# A nanobody on the basic helix of a CYTH domain-containing protein

The surface considered here is dominated by one helix of the target, a CYTH domain-containing protein from the Patescibacteria group. Along it lie Ser85, Arg88, Arg89, Lys91, Thr92, Val93, Glu95 and Gly96, so the face is largely basic, with an acidic residue and a small one near its end. Loop residues Gln10, Ser11 and Arg98 and the helical Arg19 extend the site. All structures and outcomes below are computed by a prediction model, not measured, and none has experimental confirmation.

Target sequence: MKLHFKGQYQSNPRMLMRRCSYAEIRTREVSYARRLGGLEYPRFHAYVELTDDGFTVNLHLDQKRPSYGTHTAHSGEYEGELVESEGRRIKTVIEGMRLKK

The binder is a nanobody of 121 residues, numbered sequentially along the chain shown rather than by an antibody scheme.

Starting nanobody: QVQLQESGGGVVGPGGSLRLACAFSGRITRSFDMAWFRQTPGEERDFVAAIFWYLGDTSYGDFVEGRFTITRDNAKNTVNLQMNFLKPEDTADYYCAAYDPDDEDDSEMYWGQGTQVTVSS

The predicted pose of the binder on its target:
């Protein structure tokens, strides 16, 4: 799921992601993660890219796959709903930090 | 006319408690995501708490540290922020905000007028 943020905000995207409760992960590429619950997984994972007029947040769910040989494909629909809900949360928080008109 | 109205601000000593309320009406319906932000004059707005319509889940700014609780009362069309263990650093104007999660176009956040919280020793 990709979120587009255009215009001017109070802080740079790195700080905006921290305000969304994301922890920075510094490997070869900088990314951001937030645990869904109290365990290491599942977690939301995001990449941030600057654009000419703002930035984008590319949001994914990192899930440790359960080993159940009998479970249905409905987990993909559940994961999509979780990512969409998290995307709305991120949008609400970041848009609340837009510079005043 | 007024779509968001905050109340419950005031003056309290350190360690005290306050309960903020935000009444919503008009275009703002029960399907909106609701949030609280705070701001000290001359500083940036800071995220305090949000409650989301879809799953009723909540999120808090890091500085909250478990001290605040956001709740929604759909029967009264209100969103409340219970603030406990208040510190002088919590002194700010607190703003209720609403966002339509289904309107991804040019819709901006709706803002209330704010309510002042002062924590003084």
């Amino acid at each position: 799921m990709k979120l587009h943020f255009k215009g001017q905000y109070q802080s740079n995207p790195r700080m905006l992601m921290r305000r969304c409760s994301y922890a920075e992960i510094r490997t070869r590429e900088v990314s951001y993660a937030r645990r869904l619950g109290g365990l290491e997984y599942p977690r939301f994972h995001a990449y941030v890219e600057l654009t000419d007029d703002g930035f984008t947040v590319n949001l994914h769910l990192d899930q440790k796959r359960p080993s159940y040989g009998t479970h249905t494909a409905h987990s993909g629909e559940y994961e999509g709903e979780l990512v969409e809900s998290e995307g709305r949360r991120i949008k609400t928080v970041i848009e609340g930090m837009r510079l005043k008109k | 006319q007024v779509q968001l109205q905050e109340s419950g601000g005031g003056v309290v000593g350190p360690g005290g408690s306050l309960r903020l309320a935000c009444a919503f009406s008009g275009r703002i319906t029960r399907s909106f995501d609701m949030a609280w932000f705070r701001q000290t004059p001359g500083e940036e707005r800071d995220f305090v708490a949000a409650i989301f319509w879809y799953l009723g889940d909540t999120s808090y700014g890091d500085f909250v540290e478990g001290r605040f609780t956001i709740t929604r009362d759909n029967a009264k069309n209100t969103v409340n922020l219970q603030m406990n263990f208040l510190k002088p650093e919590d002194t700010a104007d607190y703003y209720c905000a609403a966002y339509d999660p289904d309107d991804e176009d040019d819709s901006e956040m709706y803002w209330g007028q704010g309510t002042q919280v002062t924590v003084s020793s």

In the starting model, the nanobody's framework grips one end of the site. Phe37 and Trp111 pack against target Gly96, Phe47 against Val93, and Asp46 forms a salt bridge with Arg19. Glu44 and the backbone of Arg45 reach the loops. The CDRs cover the helix: Phe52 lies on Arg89 and Thr92, Tyr54 and Pro101 on Arg88, Tyr99 on Lys91, and Met109 on Glu95 and Gly96. Each variant below is compared with the template, the best design so far.

## Tyr54Arg and Pro101Ser

Together, Tyr54Arg in CDR2 and Pro101Ser in CDR3 are predicted to render the nanobody more potent at binding the target, and this variant becomes the template. In the starting design both residues pack against target Arg88. Their replacements, Arg54 and Ser101, make only slight contact with it. The modelled contacts therefore do not explain the gain, particularly as Arg54 carries the same charge as its neighbour.

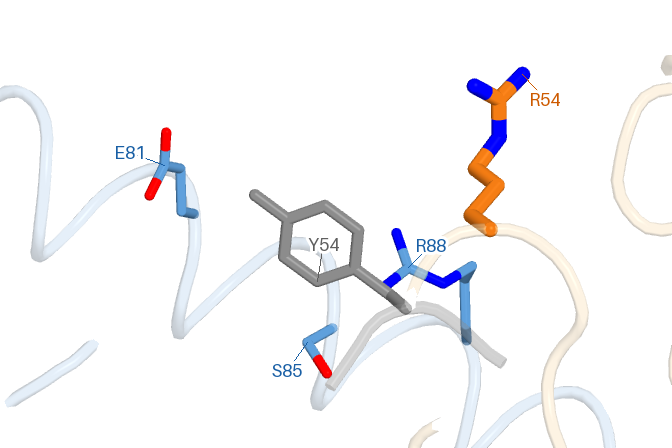
Close-up of Tyr54Arg, with the old side chain in gray, the new one in orange and target residues Glu81, Ser85 and Arg88 in blue. In every panel, a dashed line is a polar contact in that particular model; some don't hold up in repeat predictions, and the text doesn't count them.

## Arg54Lys, Tyr99Trp and Ser101Tyr

The complex between the target and the variant carrying Arg54Lys, Tyr99Trp and Ser101Tyr is predicted to be tighter than the template's, so all three mutations are carried forward. Lys54 in CDR2 still only grazes target Arg88. In CDR3, Trp99 keeps the contacts with Lys91 and Glu95 and adds Thr92, while Tyr101 now packs against Arg88 and Lys91. Asp33 and Asp102 of the nanobody both gain salt bridges to Arg88, and Asp57 loses a hydrogen bond to Ser85. Larger aromatic surfaces over the basic side chains probably help, but the three mutations cannot be separated.

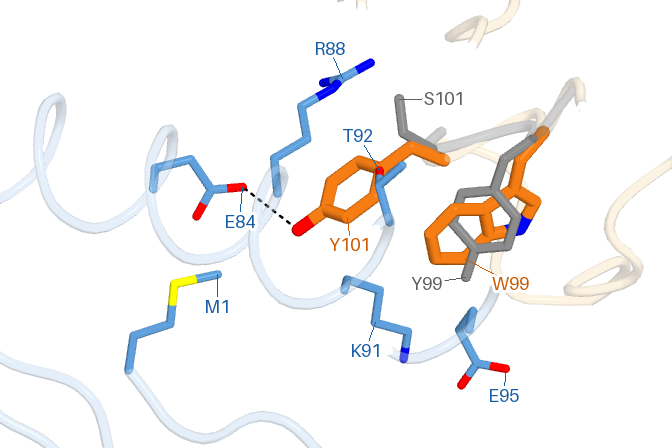
Close-up of Tyr99Trp and Ser101Tyr, with target residues Met1, Glu84, Arg88, Lys91, Thr92 and Glu95.

## Tyr101Met and Asp102Ser

The computed binding verdict for Tyr101Met with Asp102Ser in CDR3 is a worsening, and the template stands. Tyr101 packs against target Arg88 and Lys91; Met101 keeps only the first. Asp102 holds Arg88 in a salt bridge, whereas Ser102 has no steady contact with the target. The salt bridge from the nanobody's Asp33 disappears as well. A likely reason is that Arg88 is left without an acidic partner, although the loss of the aromatic ring may contribute.

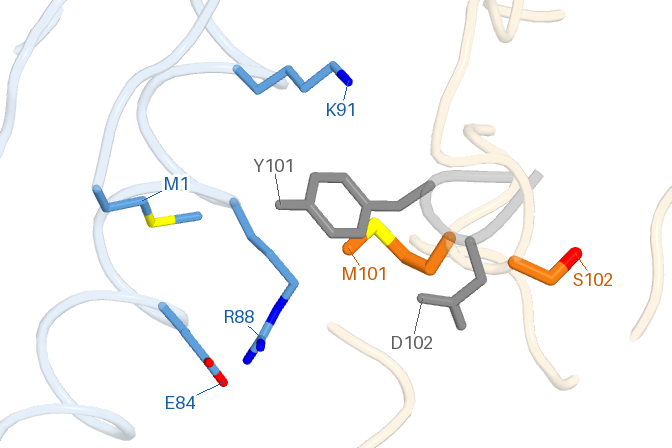
Close-up of Tyr101Met and Asp102Ser, with target residues Met1, Glu84, Arg88 and Lys91.

## Trp99Tyr and Met109His

Honestly, the double mutant Trp99Tyr and Met109His looks like a step backward in the predictions, and it is set aside. Both positions lie in CDR3. Trp99 spans target Lys91, Thr92 and Glu95, but Tyr99 packs against Thr92 alone. Met109 rests on Glu95 and Gly96, while His109 only skims Glu95. A recovered hydrogen bond between the nanobody's Asp57 and Ser85 does not compensate. The smaller ring and the more polar imidazole plausibly leave less packing at this end of the helix.

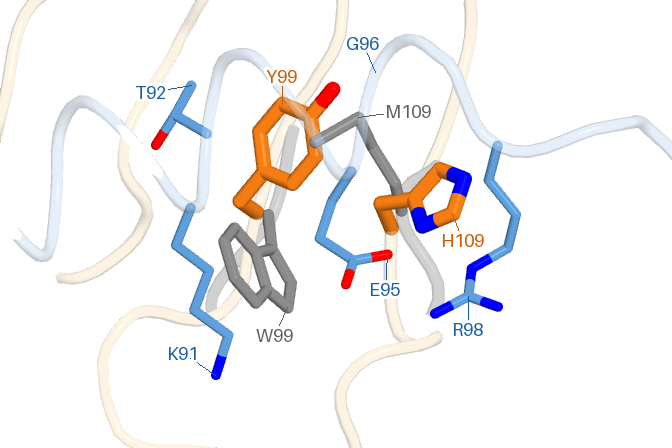
Close-up of Trp99Tyr and Met109His, with target residues Lys91, Thr92, Glu95, Gly96 and Arg98.

## Ser107Asn and Met109His

In the variant with Ser107Asn and Met109His, both in CDR3, the nanobody's predicted hold on the target is much weaker, and the template is kept. Ser107 has no steady contact, and Asn107 adds only a light one with target Lys91. His109 again exchanges packing on Glu95 and Gly96 for slight contact with Glu95. Elsewhere, Lys54 gains a salt bridge to Glu84, but Asp33 loses Arg88, Glu44 loses Arg19 and Phe52 no longer packs on Arg88. Losing these charge pairs may account for much of the drop; the share of each mutation is unresolved.

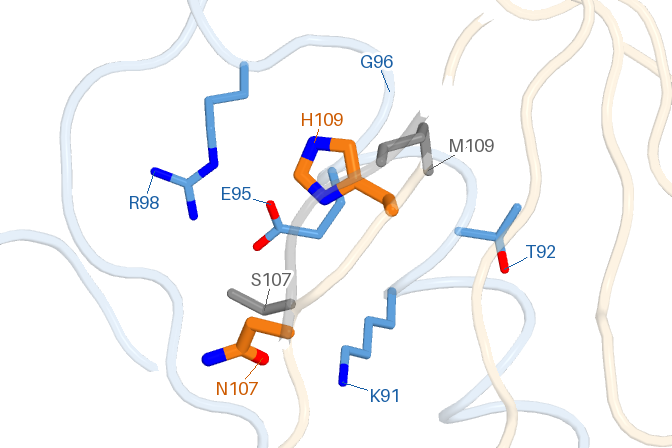
Close-up of Met109His and Ser107Asn, with target residues Lys91, Thr92, Glu95, Gly96 and Arg98.

## Phe52Tyr and Asp102Glu

Phe52Tyr in CDR2 and Asp102Glu in CDR3 are together predicted to render the nanobody more potent at binding the target, and the pair enters the template. Phe52 packs against target Arg88, Arg89 and Thr92; Tyr52 stays on the two arginines but leaves Thr92. Glu102 preserves the salt bridge that Asp102 makes with Arg88. The listed contacts do not account for the improvement, though a ring bearing a hydroxyl may suit such polar surroundings better than a bare one.

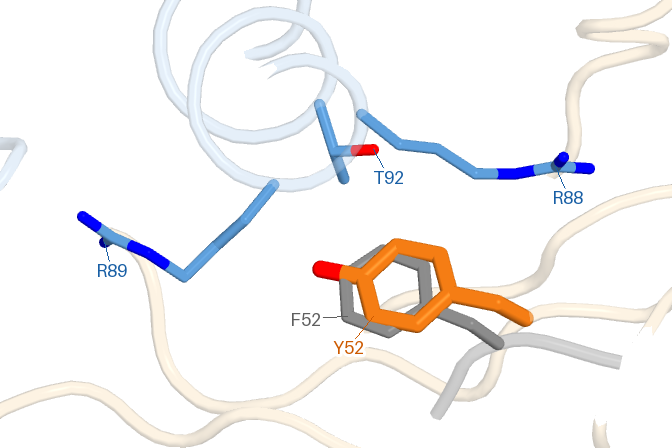
Close-up of Phe52Tyr, with target residues Arg88, Arg89 and Thr92.

## Asp33Glu and Met109Asn

The complex between the target and the variant with Asp33Glu in CDR1 and Met109Asn in CDR3 is predicted to be far looser than the template's, which remains in place. Asp33 forms a salt bridge with target Arg88; the longer Glu33 barely reaches it. Met109 packs on Thr92, Glu95 and Gly96, whereas Asn109 has only slight contact with Arg98. Glu102 also loses its salt bridge to Arg88, and Tyr52 its packing on Arg89. A new salt bridge from Asp105 to Lys6 is not enough. The small, polar Asn109 probably cannot replace methionine's packing, but Glu33 may share the blame.

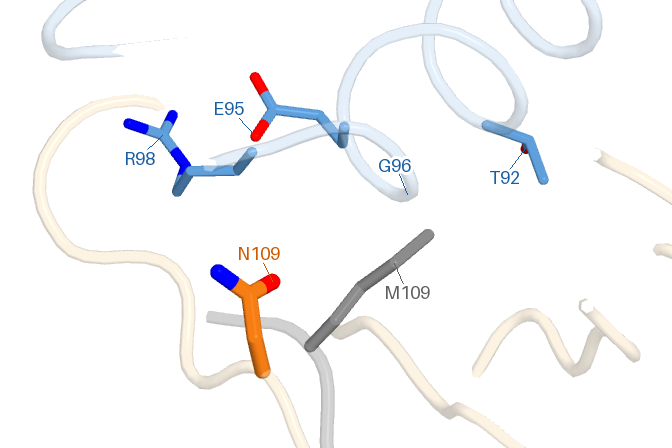
Close-up of Met109Asn, with target residues Thr92, Glu95, Gly96 and Arg98.

## Asp57Asn, Ser59Leu and Tyr101Arg

The predicted binding verdict for Asp57Asn, Ser59Leu and Tyr101Arg is a marked worsening, and none is retained. In CDR2, Asn57 gives up a light touch on target Ser85, while Leu59 packs on Arg89 much as Ser59 does. In CDR3, Tyr101 covers Arg88 and Lys91, but Arg101 finds no steady contact. The salt bridges from Asp33 and Glu102 to Arg88 are lost too. Repulsion between Arg101 and the basic helix is a plausible cause, though the variant does not isolate it.

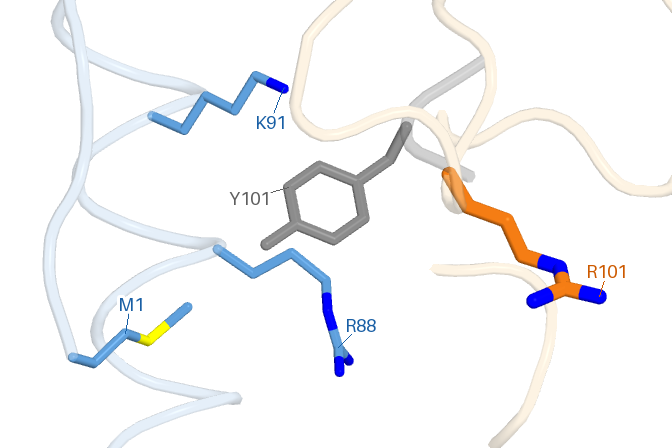
Close-up of Tyr101Arg, with target residues Met1, Arg88 and Lys91.

## Tyr52Trp and Trp99Leu

Honestly, the mutant combining Tyr52Trp in CDR2 with Trp99Leu in CDR3 looks like a large step backward in the model, and the template is unchanged. Tyr52 packs on target Arg88 and Arg89, and Trp52 only on Arg88. Leu99 still touches Lys91, Thr92 and Glu95, as Trp99 does, but offers no aromatic ring. Asp33 exchanges its salt bridge with Arg88 for a hydrogen bond to Thr92, and Glu102 loses its salt bridge. The weaker pairing of charge at Arg88 may matter most.

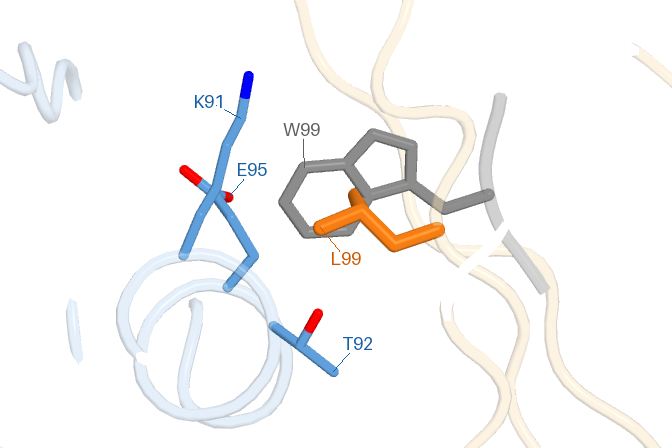
Close-up of Trp99Leu, with target residues Lys91, Thr92 and Glu95.

## Asp33Leu and Tyr101Trp

In the variant with Asp33Leu in CDR1 and Tyr101Trp in CDR3, the nanobody's predicted hold on the target is about unchanged, so the template is retained. Asp33 pairs with target Arg88, whereas Leu33 packs on Thr92. Trp101 still packs on Arg88, and its backbone hydrogen-bonds to Lys91, which Tyr101 instead packs against. Glu102 loses its salt bridge to Arg88, but Asp57 gains one. That substitute acidic partner may help to balance the losses.

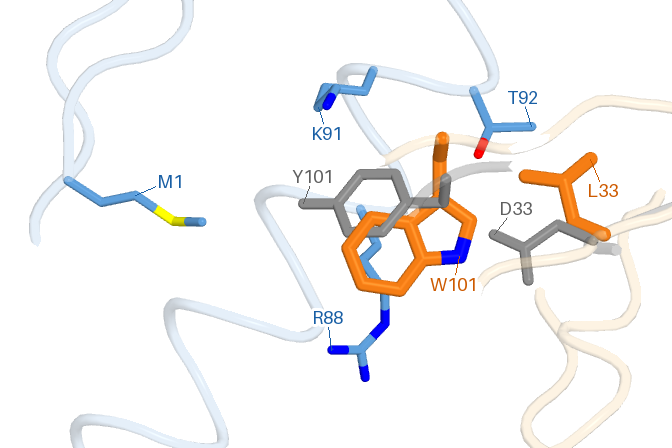
Close-up of Tyr101Trp and Asp33Leu, with target residues Met1, Arg88, Lys91 and Thr92.

## Ala35Gly and Tyr52Leu

Ala35Gly in CDR1 and Tyr52Leu in CDR2 are predicted to render the nanobody far less potent at binding the target, and neither is kept. Ala35 lightly touches target Thr92; Gly35 does not. Tyr52 packs on Arg88 and Arg89, while Leu52 shifts to Ser85 and Arg89. Salt bridges from Glu44 to Arg19 and from Glu102 to Arg88 are also lost. An aliphatic side chain probably suits the arginines less well than an aromatic ring, although Ala35Gly cannot be excluded as a contributor.

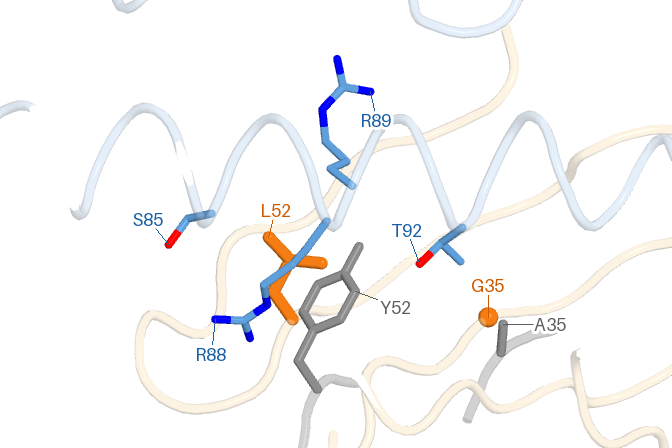
Close-up of Tyr52Leu and Ala35Gly, with target residues Ser85, Arg88, Arg89 and Thr92.

## Asp33Glu and Trp53Phe

The complex between the target and the variant with Asp33Glu in CDR1 and Trp53Phe in CDR2 is predicted to be weaker than the template's, which is kept. Asp33 holds target Arg88 in a salt bridge, whereas Glu33 turns to Thr92, with a hydrogen bond and packing. Phe53 loses Trp53's slight contact with Arg88. Asp57 gains a salt bridge to Arg88 while Glu102 loses one, and Tyr52 leaves Arg89. The net loss of acidic contact with Arg88 is a reasonable, unproven explanation.

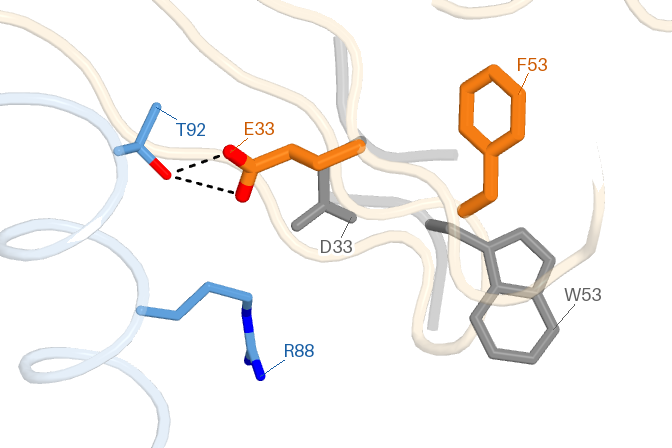
Close-up of Asp33Glu and Trp53Phe, with target residues Arg88 and Thr92.

## Asp57Glu and Trp99Thr

The modelled binding verdict for Asp57Glu in CDR2 with Trp99Thr in CDR3 is a worsening, and the template stays. Glu57 turns a light touch on target Ser85 into a hydrogen bond. Trp99, however, packs on Lys91, Thr92 and Glu95, and Thr99 has no steady contact at all. Glu102 loses its salt bridge to Arg88. The small threonine probably leaves a gap that one added hydrogen bond cannot repay.

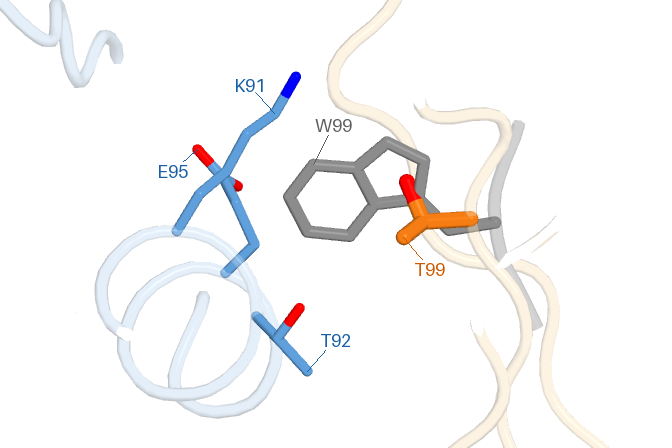
Close-up of Trp99Thr, with target residues Lys91, Thr92 and Glu95.

## Asp33Val, Lys54Leu and Glu108Phe

Honestly, the triple mutant Asp33Val, Lys54Leu and Glu108Phe looks like a step backward by prediction, and it is not carried forward. In CDR1, Val33 replaces a salt bridge to target Arg88 with slight contact at Thr92. In CDR2, Leu54 loses Lys54's light touch on Arg88. In CDR3, position 108 has no steady contact before or after. Tyr52 gains hydrogen bonds to Thr92 and to the backbone of Arg88 but leaves Arg89, and Asp57 replaces Glu102 as Arg88's salt-bridge partner. Removing the charge at position 33 may be costly, but the mutations remain entangled.

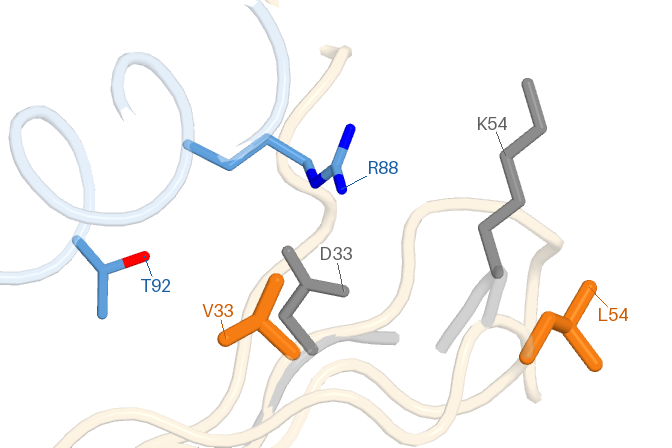
Close-up of Asp33Val and Lys54Leu, with target residues Arg88 and Thr92.

## Tyr52Gln and Tyr101Ala

In the variant with Tyr52Gln in CDR2 and Tyr101Ala in CDR3, the nanobody's hold on the target is predicted to be weaker, and the template survives. Gln52 leaves target Arg88 and Arg89 to pack on Ser85 and hydrogen-bond to its side chain and backbone. Ala101 only brushes Arg88, where Tyr101 covers Arg88 and Lys91. Asp57 also gains a hydrogen bond to Ser85. These polar contacts apparently do not repay the loss of two aromatic rings from a basic surface.

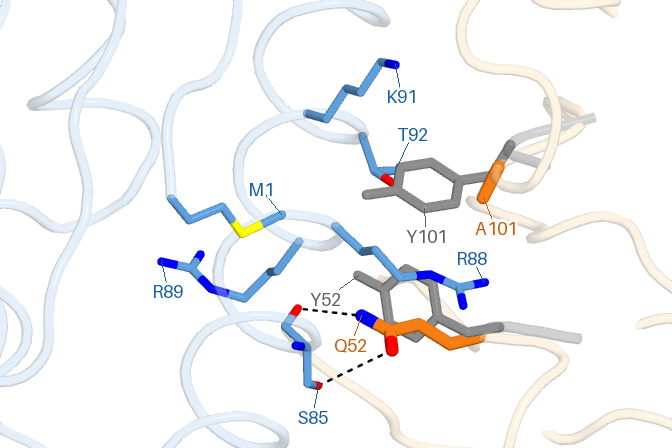
Close-up of Tyr52Gln and Tyr101Ala, with target residues Met1, Ser85, Arg88, Arg89, Lys91 and Thr92.

## Ser59Arg and Tyr101Leu

Ser59Arg in CDR2 and Tyr101Leu in CDR3 are predicted to render the nanobody far less potent at binding the target, and the template is retained. Arg59 hydrogen-bonds to target Ser85 and still packs on Arg89, but places like charges close together. Leu101 has no steady contact, so Tyr101's packing on Arg88 and Lys91 is gone. Asp33 and Glu102 lose their salt bridges to Arg88, only partly offset by a new one from Asp57. Charge repulsion and the missing ring are both plausible causes.

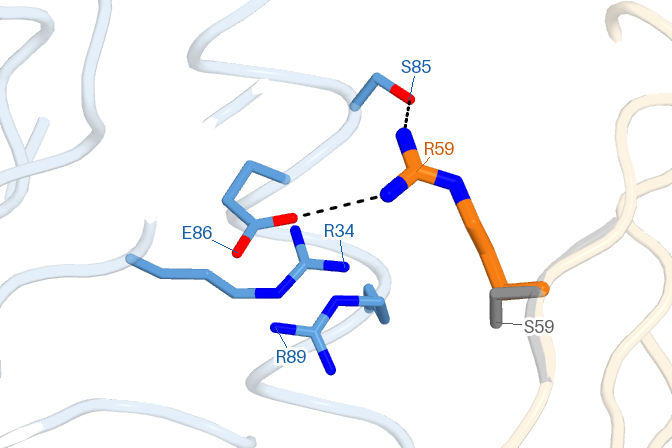
Close-up of Ser59Arg, with target residues Arg34, Ser85, Glu86 and Arg89.

## The best design and what this target wants

The best design is the template formed by Phe52Tyr and Asp102Glu on top of the earlier changes. Relative to the start it carries Tyr52, Lys54, Trp99, Tyr101 and Glu102, and it is predicted to bind far better.

Final nanobody: QVQLQESGGGVVGPGGSLRLACAFSGRITRSFDMAWFRQTPGEERDFVAAIYWKLGDTSYGDFVEGRFTITRDNAKNTVNLQMNFLKPEDTADYYCAAWDYEDEDDSEMYWGQGTQVTVSS

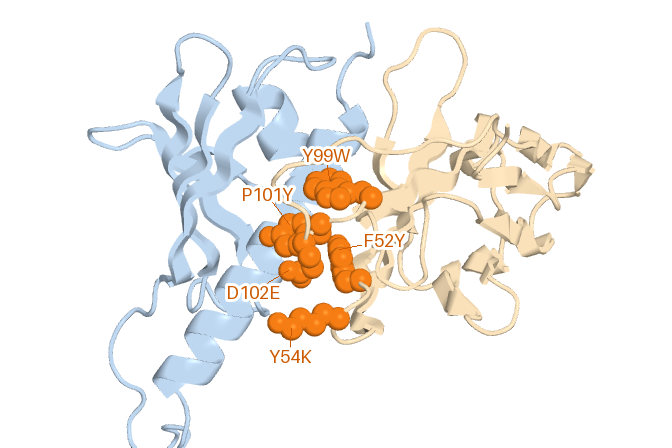
The whole final complex, with the target in pale blue, the binder in pale orange and the side chains that differ from the start as orange spheres.

The predictions favor a binder that lays aromatic side chains across the basic helix and sets acids beside Arg88. At nanobody position 101, tyrosine covers Arg88 and Lys91; tryptophan appears tolerable, whereas methionine, leucine, alanine and arginine all occur in weaker variants. Position 99 favors tryptophan, with tyrosine, leucine and threonine faring worse in combination. Position 52 favors tyrosine over tryptophan, leucine or glutamine, so an aromatic ring alone is not a guarantee. Position 109 calls for methionine's packing near Glu95 and Gly96, which neither histidine nor asparagine reproduces.

For charge, an acid at position 102 and aspartate at position 33 suit Arg88. The need at 33 is less certain, since leucine there is neutral alongside Trp101, while glutamate and valine appear only in weaker variants. Position 59 is best left as serine. Added arginine is a risk at 59 and 101, yet not everywhere, as position 54 shows. The framework contacts of Phe37, Glu44, Arg45, Asp46, Phe47 and Trp111 are never mutated, so keeping them is prudent rather than proven. Because most mutations are tested in company, these remain preferences of the model, not established rules.